The target was a predicted transcriptional regulator from Eggerthellaceae.

Target sequence: MKNPFKKSIEISEFHAYDYLDSNETIAAFLSAALEENDPEFFQKALGEVARARGMAAVAQKAGVGRESLYKSLSAEGNPRFATIMDVLDALGFKLTVTPNA

Starting minibinder sequence: MSEEEKKKEELIEEYKKMVRSLAKMLRKVKGKESKEKLAGVLAMYILRFLVAKTGKKPSLAVVAGLTPEEALELAEKILKGEPEDVLKELEEME

Predicted starting complex, target first:
Amino acid sequence: MKNPFKKSIEISEFHAYDYLDSNETIAAFLSAALEENDPEFFQKALGEVARARGMAAVAQKAGVGRESLYKSLSAEGNPRFATIMDVLDALGFKLTVTPNA
Amino acid sequence: MSEEEKKKEELIEEYKKMVRSLAKMLRKVKGKESKEKLAGVLAMYILRFLVAKTGKKPSLAVVAGLTPEEALELAEKILKGEPEDVLKELEEME
């Protein structure tokens, strides 16, 4: 069985980290969020990933405070782009640019 | 409109955006395992959307078991504005 959701059939146990658990899945998720060309939307999606990987661990690797990161990736946050780059690097990702088709 | 209703509408739109974007990405992904996991993510957002939009909660086991093809079909119906059809199909899969 390849579907991790079978282990979390109760809604209180239906957690993002059960399927945001591989680099390929996380990359696809963040890329999907970027398709909307909406910075706030991507910011929230990045917060989902950071929570799935552990906010404290991500903040430490990114060189920011845990509370500062939590606030930055919230709906009300306005993170600097450098912060976004540091978080992605801490998660093990690089940004690339591809031309529109 | 109350503050609660406004926040609910914002969540509905956010979930719909993610359903749209994940469906597009799922069509592009080539690896079988990556496709199955991304379908699980899409299924989660379908569930979140349906609960926020209709107040009804489909079977979690049914949603968790959706194939990539089933998740894409349901996503298309959501994007057409047909959430009740999606609920009916999920109930029939029980």

All structures, and all gains or losses in binding, were computed rather than measured.

## Step 1: Positions 21 and 41

With serine 21 changed to valine and valine 41 to methionine, the predicted interaction benefited greatly. In binder helix 1, Ser21 had hydrogen-bonded to target Glu36 and the Ala32 backbone. Valine instead packed against both residues and the target's Phe29 and Phe41, greasy rings that suit a nonpolar side chain. In helix 2, Met41 kept target Tyr19 and exchanged Phe29 for Ala16 and Leu20. The binder also shifted, and its Lys24 paired with target Glu36. Neither mutation was tested alone, and both entered the working design.

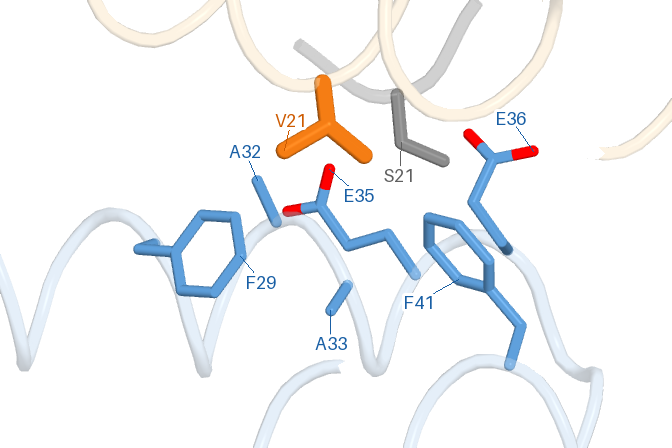
Serine 21 to valine, with the old side chain gray, the new one orange, and target Phe29, Ala32, Glu36 and Phe41 among the blue residues. Here and below, any dashes link polar atoms that lie close in one sampled model; a bond that most other predictions lack is treated as absent in the text.

## Step 2: Positions 34 and 91

For serine 34 to alanine with glutamate 91 to lysine, the prediction was a decrease in binding. Neither position, in helices 2 and 5 respectively, touched the target steadily before or after. The binder moved and its Glu14 left target Phe41, but the contacts did not reveal why. The pair was dropped.

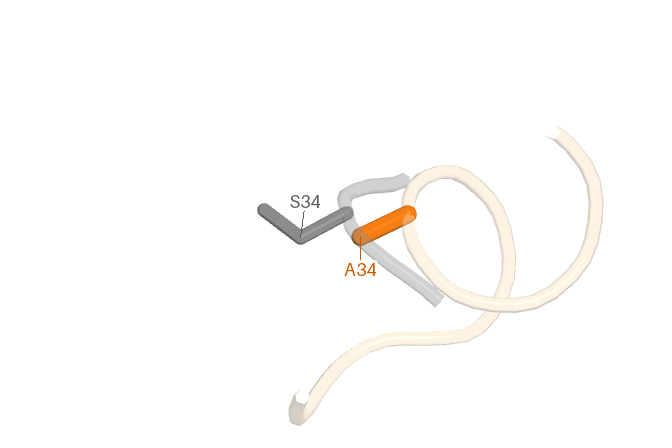
Serine 34 to alanine, with no target residue near enough to draw.

## Step 3: Position 21

When introduced into the working design, valine 21 to isoleucine impaired predicted binding. Isoleucine kept all of valine's partners and added target Ala33, so no lost contact explained the result. Its extra carbon may have fitted less comfortably among the existing neighbours. Valine stayed.

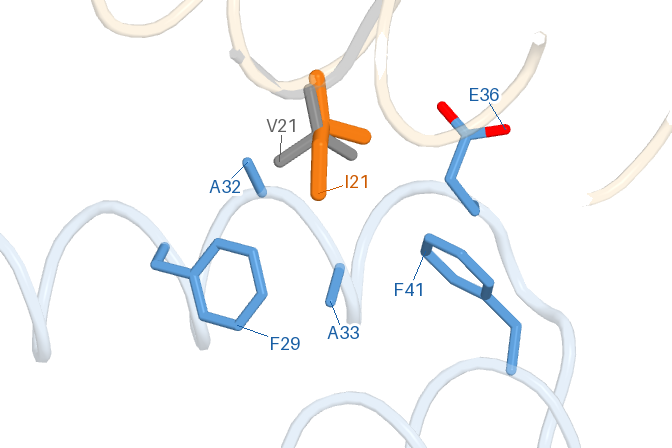
Valine 21 to isoleucine beside target Phe29, Ala32, Ala33, Glu36 and Phe41.

## Step 4: Positions 21, 37 and 60

Under valine 21 to leucine, lysine 37 to methionine and leucine 60 to asparagine, the modelled interface became far weaker. The binder could not be placed reliably, leaving its new contacts unknown. Methionine could not have preserved the salt bridge from Lys37, in helix 2, to target Asp21, but any of the mutations might have been responsible. None was kept.

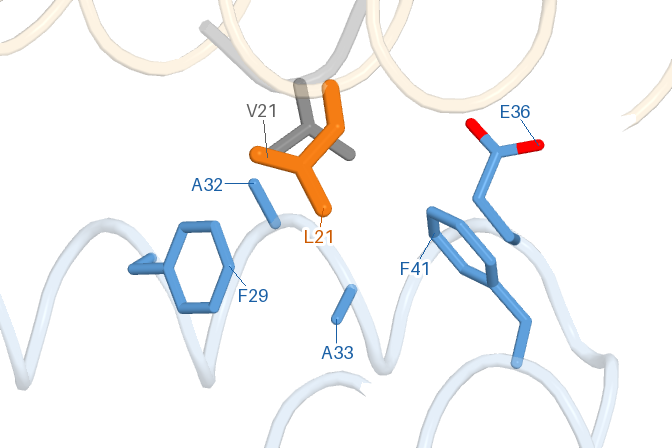
Valine 21 to leucine with target Phe29, Ala32, Ala33, Glu36 and Phe41.

## Step 5: Positions 44, 48 and 61

With methionine 44 changed to valine, arginine 48 to glutamine and alanine 61 to serine, the computed interaction suffered. In helix 2, Val44 still met target Phe14, while position 61 in helix 3 remained without a steady partner. The shorter Gln48 kept target Ile11 but lost arginine's packing and backbone hydrogen bond with Phe14, one plausible cost. The working design stood.

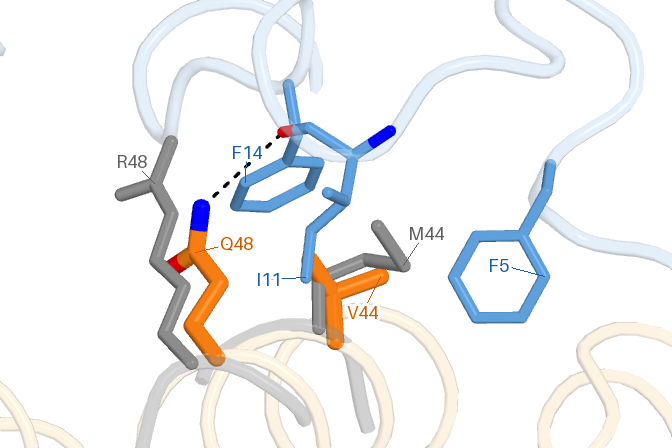
Arginine 48 to glutamine and methionine 44 to valine near target Phe5, Ile11 and Phe14.

## Step 6: Position 21

For valine 21 to arginine, predicted binding decreased. Arginine formed salt bridges with target Glu36 and Asp38 but gave up Phe29 and Ala32. The binder shifted, and its Glu14 and Lys17 lost packing too. The new charge pairs apparently could not repay the loss of a compact hydrophobic fit, and valine was retained.

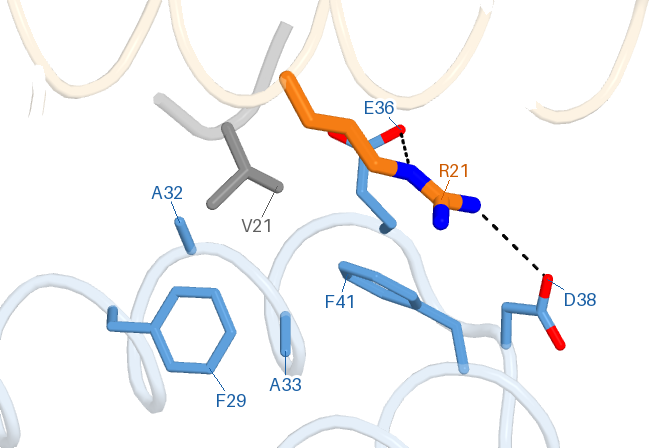
Valine 21 to arginine near target Phe29, Ala32, Glu36, Asp38 and Phe41.

## Step 7: Position 14

Introducing glutamate 14 to lysine greatly impaired predicted binding. In helix 1, Glu14 had rested against target Phe41 and formed a salt bridge with target Lys44. Lysine held no steady contact, and binder Leu47 also lost target Ile11. Reversing the charge probably turned attraction into repulsion, and glutamate stayed.

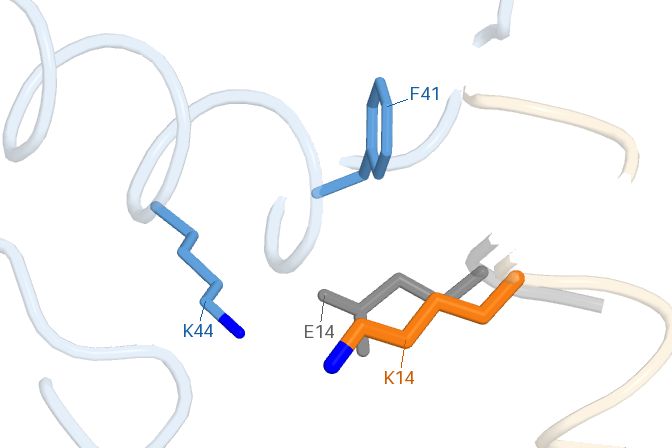
Glutamate 14 to lysine with target Phe41 and Lys44.

## Step 8: Positions 17, 20 and 57

Under lysine 17 to glutamine, arginine 20 to histidine and lysine 57 to glycine, the interface was expected to weaken. In helix 1, the salt bridges from Lys17 to target Asp38 and from Arg20 to target Glu36 became hydrogen bonds, suggesting that this acidic patch preferred full positive charges. Gly57, in a loop, lost a glancing contact with target Glu10. The set was rejected.

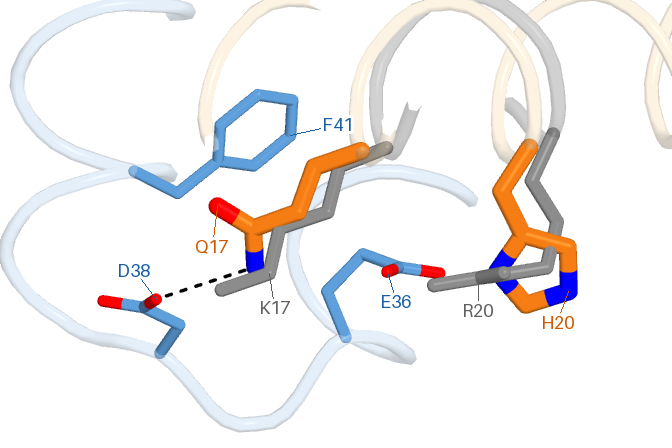
Lysine 17 to glutamine and arginine 20 to histidine beside target Glu36, Asp38 and Phe41.

## Step 9: Positions 37, 45 and 64

With lysine 37 changed to leucine, tyrosine 45 to tryptophan and alanine 64 to tyrosine, the predicted interaction suffered. Leu37 lost target Tyr19 and the salt bridge to Asp21, while Trp45, also in helix 2, lost target Phe14 and Ala16. The binder moved, and although Tyr64 in helix 3 reached target Ile9, that seemingly did not compensate. None was carried forward.

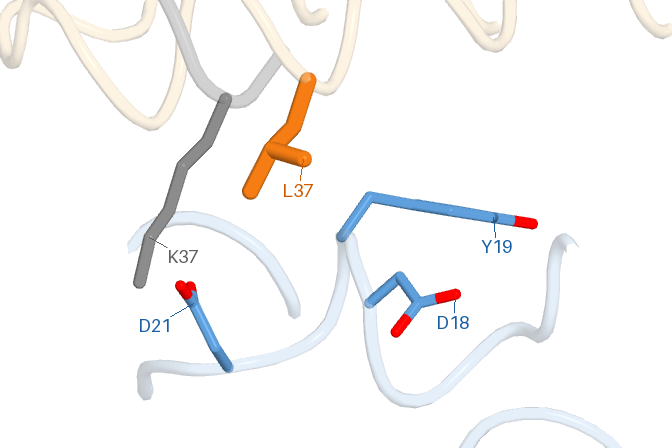
Lysine 37 to leucine near target Asp18, Tyr19 and Asp21.

## Step 10: Positions 37, 61 and 64

For lysine 37 to tyrosine, alanine 61 to tyrosine and alanine 64 to valine, the computed change in binding was a decrease. Tyr61 found no steady partner, and Val64 settled against target Phe5. Tyr37 kept target Tyr19 but not Asp21, again suggesting that the salt bridge mattered, though without isolating it. The working design was unchanged.

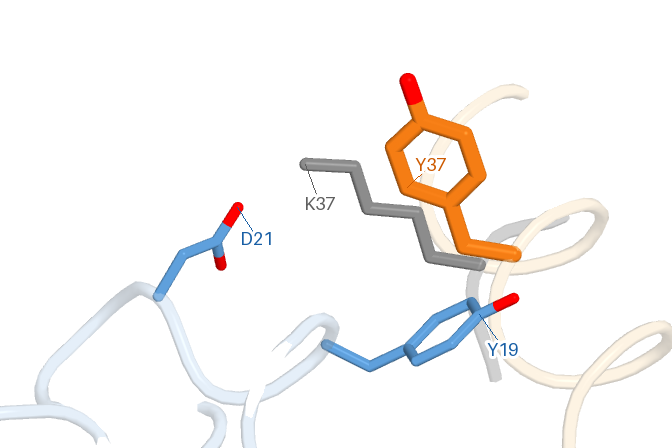
Lysine 37 to tyrosine beside target Tyr19 and Asp21.

## Step 11: Positions 24 and 45

When introduced together, lysine 24 to histidine and tyrosine 45 to phenylalanine severely impaired modelled binding. In helix 1, Lys24 had formed salt bridges with target Glu35 and Glu36, whereas the shorter, mostly neutral histidine only grazed Ala32. Phe45 lost target Phe14 and Ala16, and the binder repositioned. Losses on both helices may have added up, and the pair was discarded.

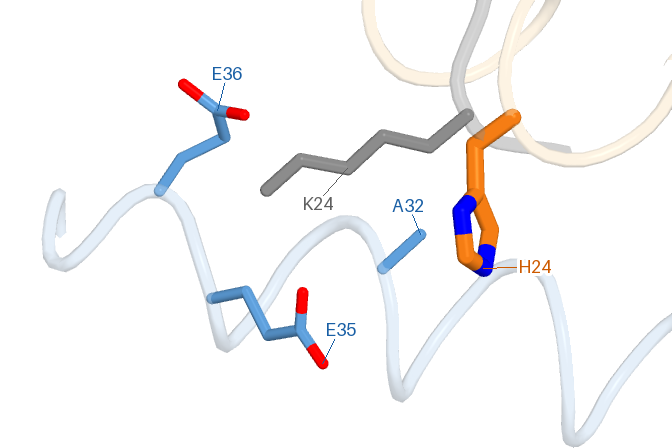
Lysine 24 to histidine with target Ala32, Glu35 and Glu36.

## Step 12: Position 17

Under lysine 17 to tyrosine, the predicted interface became much weaker. Tyrosine still lay against target Glu36 and Phe41 but replaced the Asp38 salt bridge with a hydrogen bond. The binder shifted, gaining contacts with target Glu24 and Glu35 while its Glu14 lost packing against target Phe41 and Lys44. Lost charge and added bulk could both have contributed. Lysine stayed.

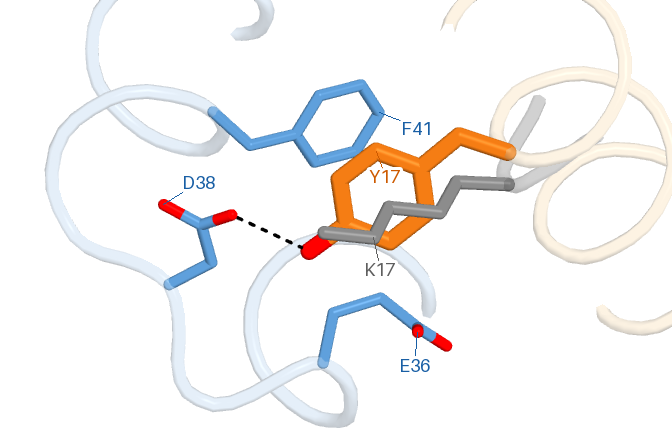
Lysine 17 to tyrosine beside target Glu36, Asp38 and Phe41.

## Step 13: Position 24

With lysine 24 changed to asparagine, the modelled interaction suffered. The short, neutral side chain lost the salt bridges to target Glu35 and Glu36 and found no replacement. Because it came alone, this mutation argued more directly than step 11 for a long, positive residue here, and lysine was kept.

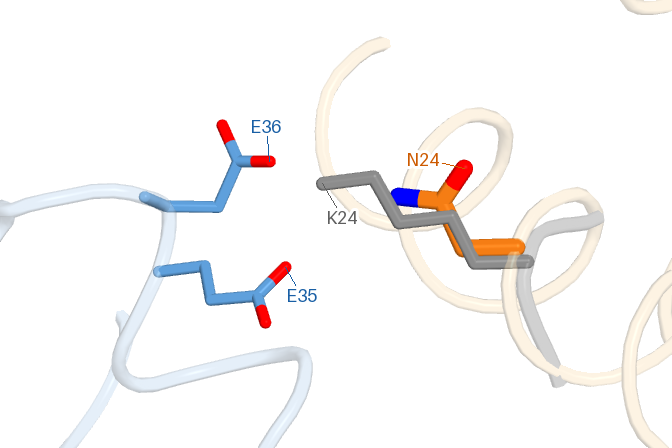
Lysine 24 to asparagine with target Glu35 and Glu36.

## Step 14: Positions 14, 44 and 60

For glutamate 14 to tryptophan, methionine 44 to phenylalanine and leucine 60 to serine, predicted binding fell. Trp14 spread across target Phe41, Lys44 and Glu48 but could form no salt bridge. Phe44 added target Ile9, and Ser60 traded target Glu10 for Ile9. The larger rings may have forced the accompanying shift, in which binder Lys17 left target Glu36. All three were dropped.

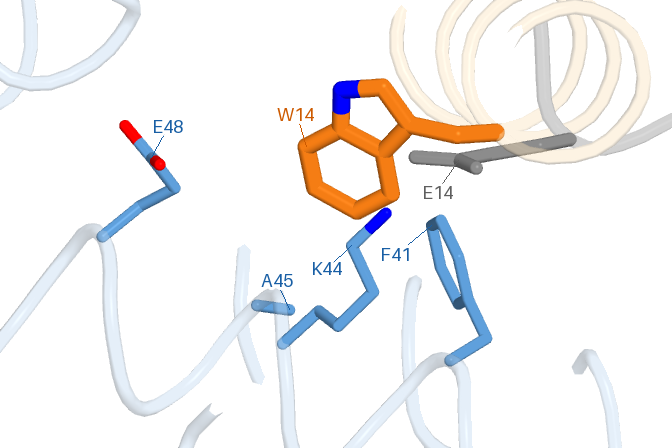
Glutamate 14 to tryptophan near target Phe41, Lys44, Ala45 and Glu48.

## Step 15: Position 60

Introducing leucine 60 to glutamine improved predicted binding. At this helix 3 position both side chains lay against target Glu10, so the contacts alone did not explain the gain. A polar amide may suit that charged neighbour better than leucine's hydrocarbon. Gln60 joined the working design.

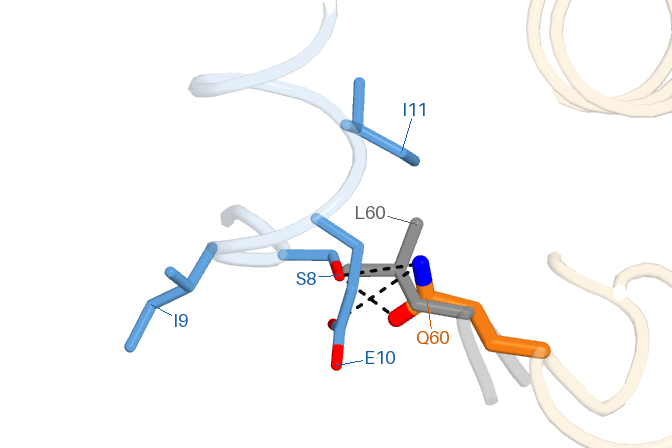
Leucine 60 to glutamine beside target Ser8, Ile9, Glu10 and Ile11.

## Step 16: Positions 18, 25 and 91

Under methionine 18 to valine, methionine 25 to alanine and glutamate 91 to lysine, the computed interface became stronger. In helix 1, Val18 kept target Phe41 and Ala25 kept target Ala28. Both released target Phe29, which binder Leu22 now reached, while Val21 gained packing against target Ala33 and Glu36. Trimming the methionines may have let the helix seat more closely, although no mutation was isolated. Lys91 made no steady contact. All three were carried forward.

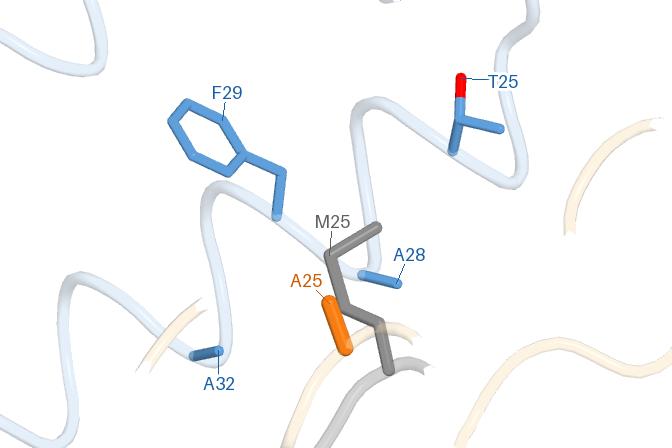
Methionine 25 to alanine near target Thr25, Ala28, Phe29 and Ala32.

## Step 17: Positions 18, 21 and 48

With valine 18 changed to alanine, valine 21 to methionine and arginine 48 to methionine, the predicted interaction was essentially unaffected. Ala18 only brushed target Phe41, and Met21 kept its hydrophobic partners but lost target Glu36. Met48 retained target Ile11 and Phe14 without the backbone hydrogen bond. Gains elsewhere, including a salt bridge from binder Lys57 to target Glu10, may have balanced these losses. The variant was not adopted.

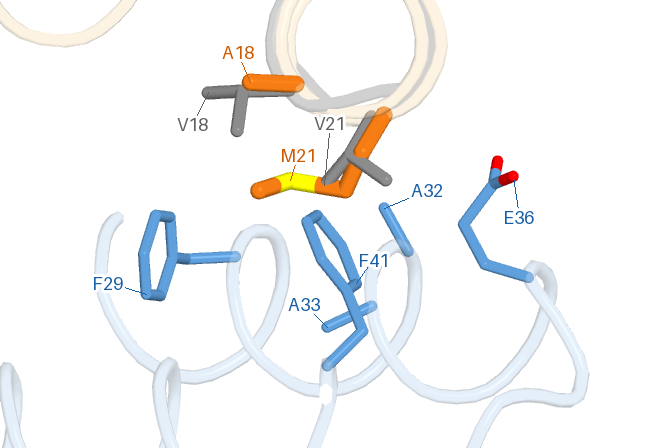
Valine 21 to methionine and valine 18 to alanine with target Phe29, Ala32, Ala33, Glu36 and Phe41.

## What the predictions favored

The best design was the working design after step 16, which combined the mutations of steps 1, 15 and 16 and was predicted to bind far better than the start.

Final sequence: MSEEEKKKEELIEEYKKVVRVLAKALRKVKGKESKEKLAGMLAMYILRFLVAKTGKKPSQAVVAGLTPEEALELAEKILKGEPEDVLKELKEME

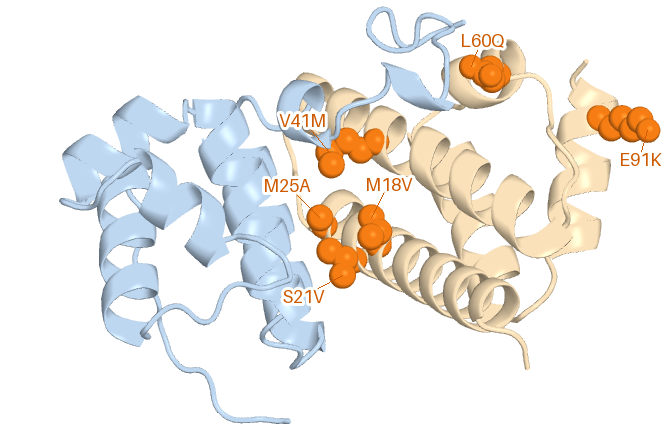
The final complex, with the target pale blue, the binder pale orange and side chains that differ from the start as orange spheres.

On binder helix 1, the predictions favored a compact hydrophobic centre facing target Phe29, Ala32 and Phe41. Valine suited position 21 better than isoleucine or arginine, although methionine was tolerated in a combination with smaller neighbours. Val18 and Ala25 were favored as part of a set. Around that centre, complementary charges were preferred: Glu14 for target Lys44, and Lys17, Arg20 and Lys24 for the target's acidic patch of Glu35, Glu36 and Asp38.

On helix 2, where the evidence came from combined mutations, the predictions favored positive Lys37 beside target Asp21, nonpolar Met41 against target Tyr19 and Leu20, and the long or aromatic Met44, Tyr45 and Arg48 around target Phe14. On helix 3 they favored polar Gln60, which in the final model also hydrogen-bonded to the backbone of target Ile9. They argued against reversing or removing the paired charges, and against trading them for bulky rings, even when those rings touched more of the target.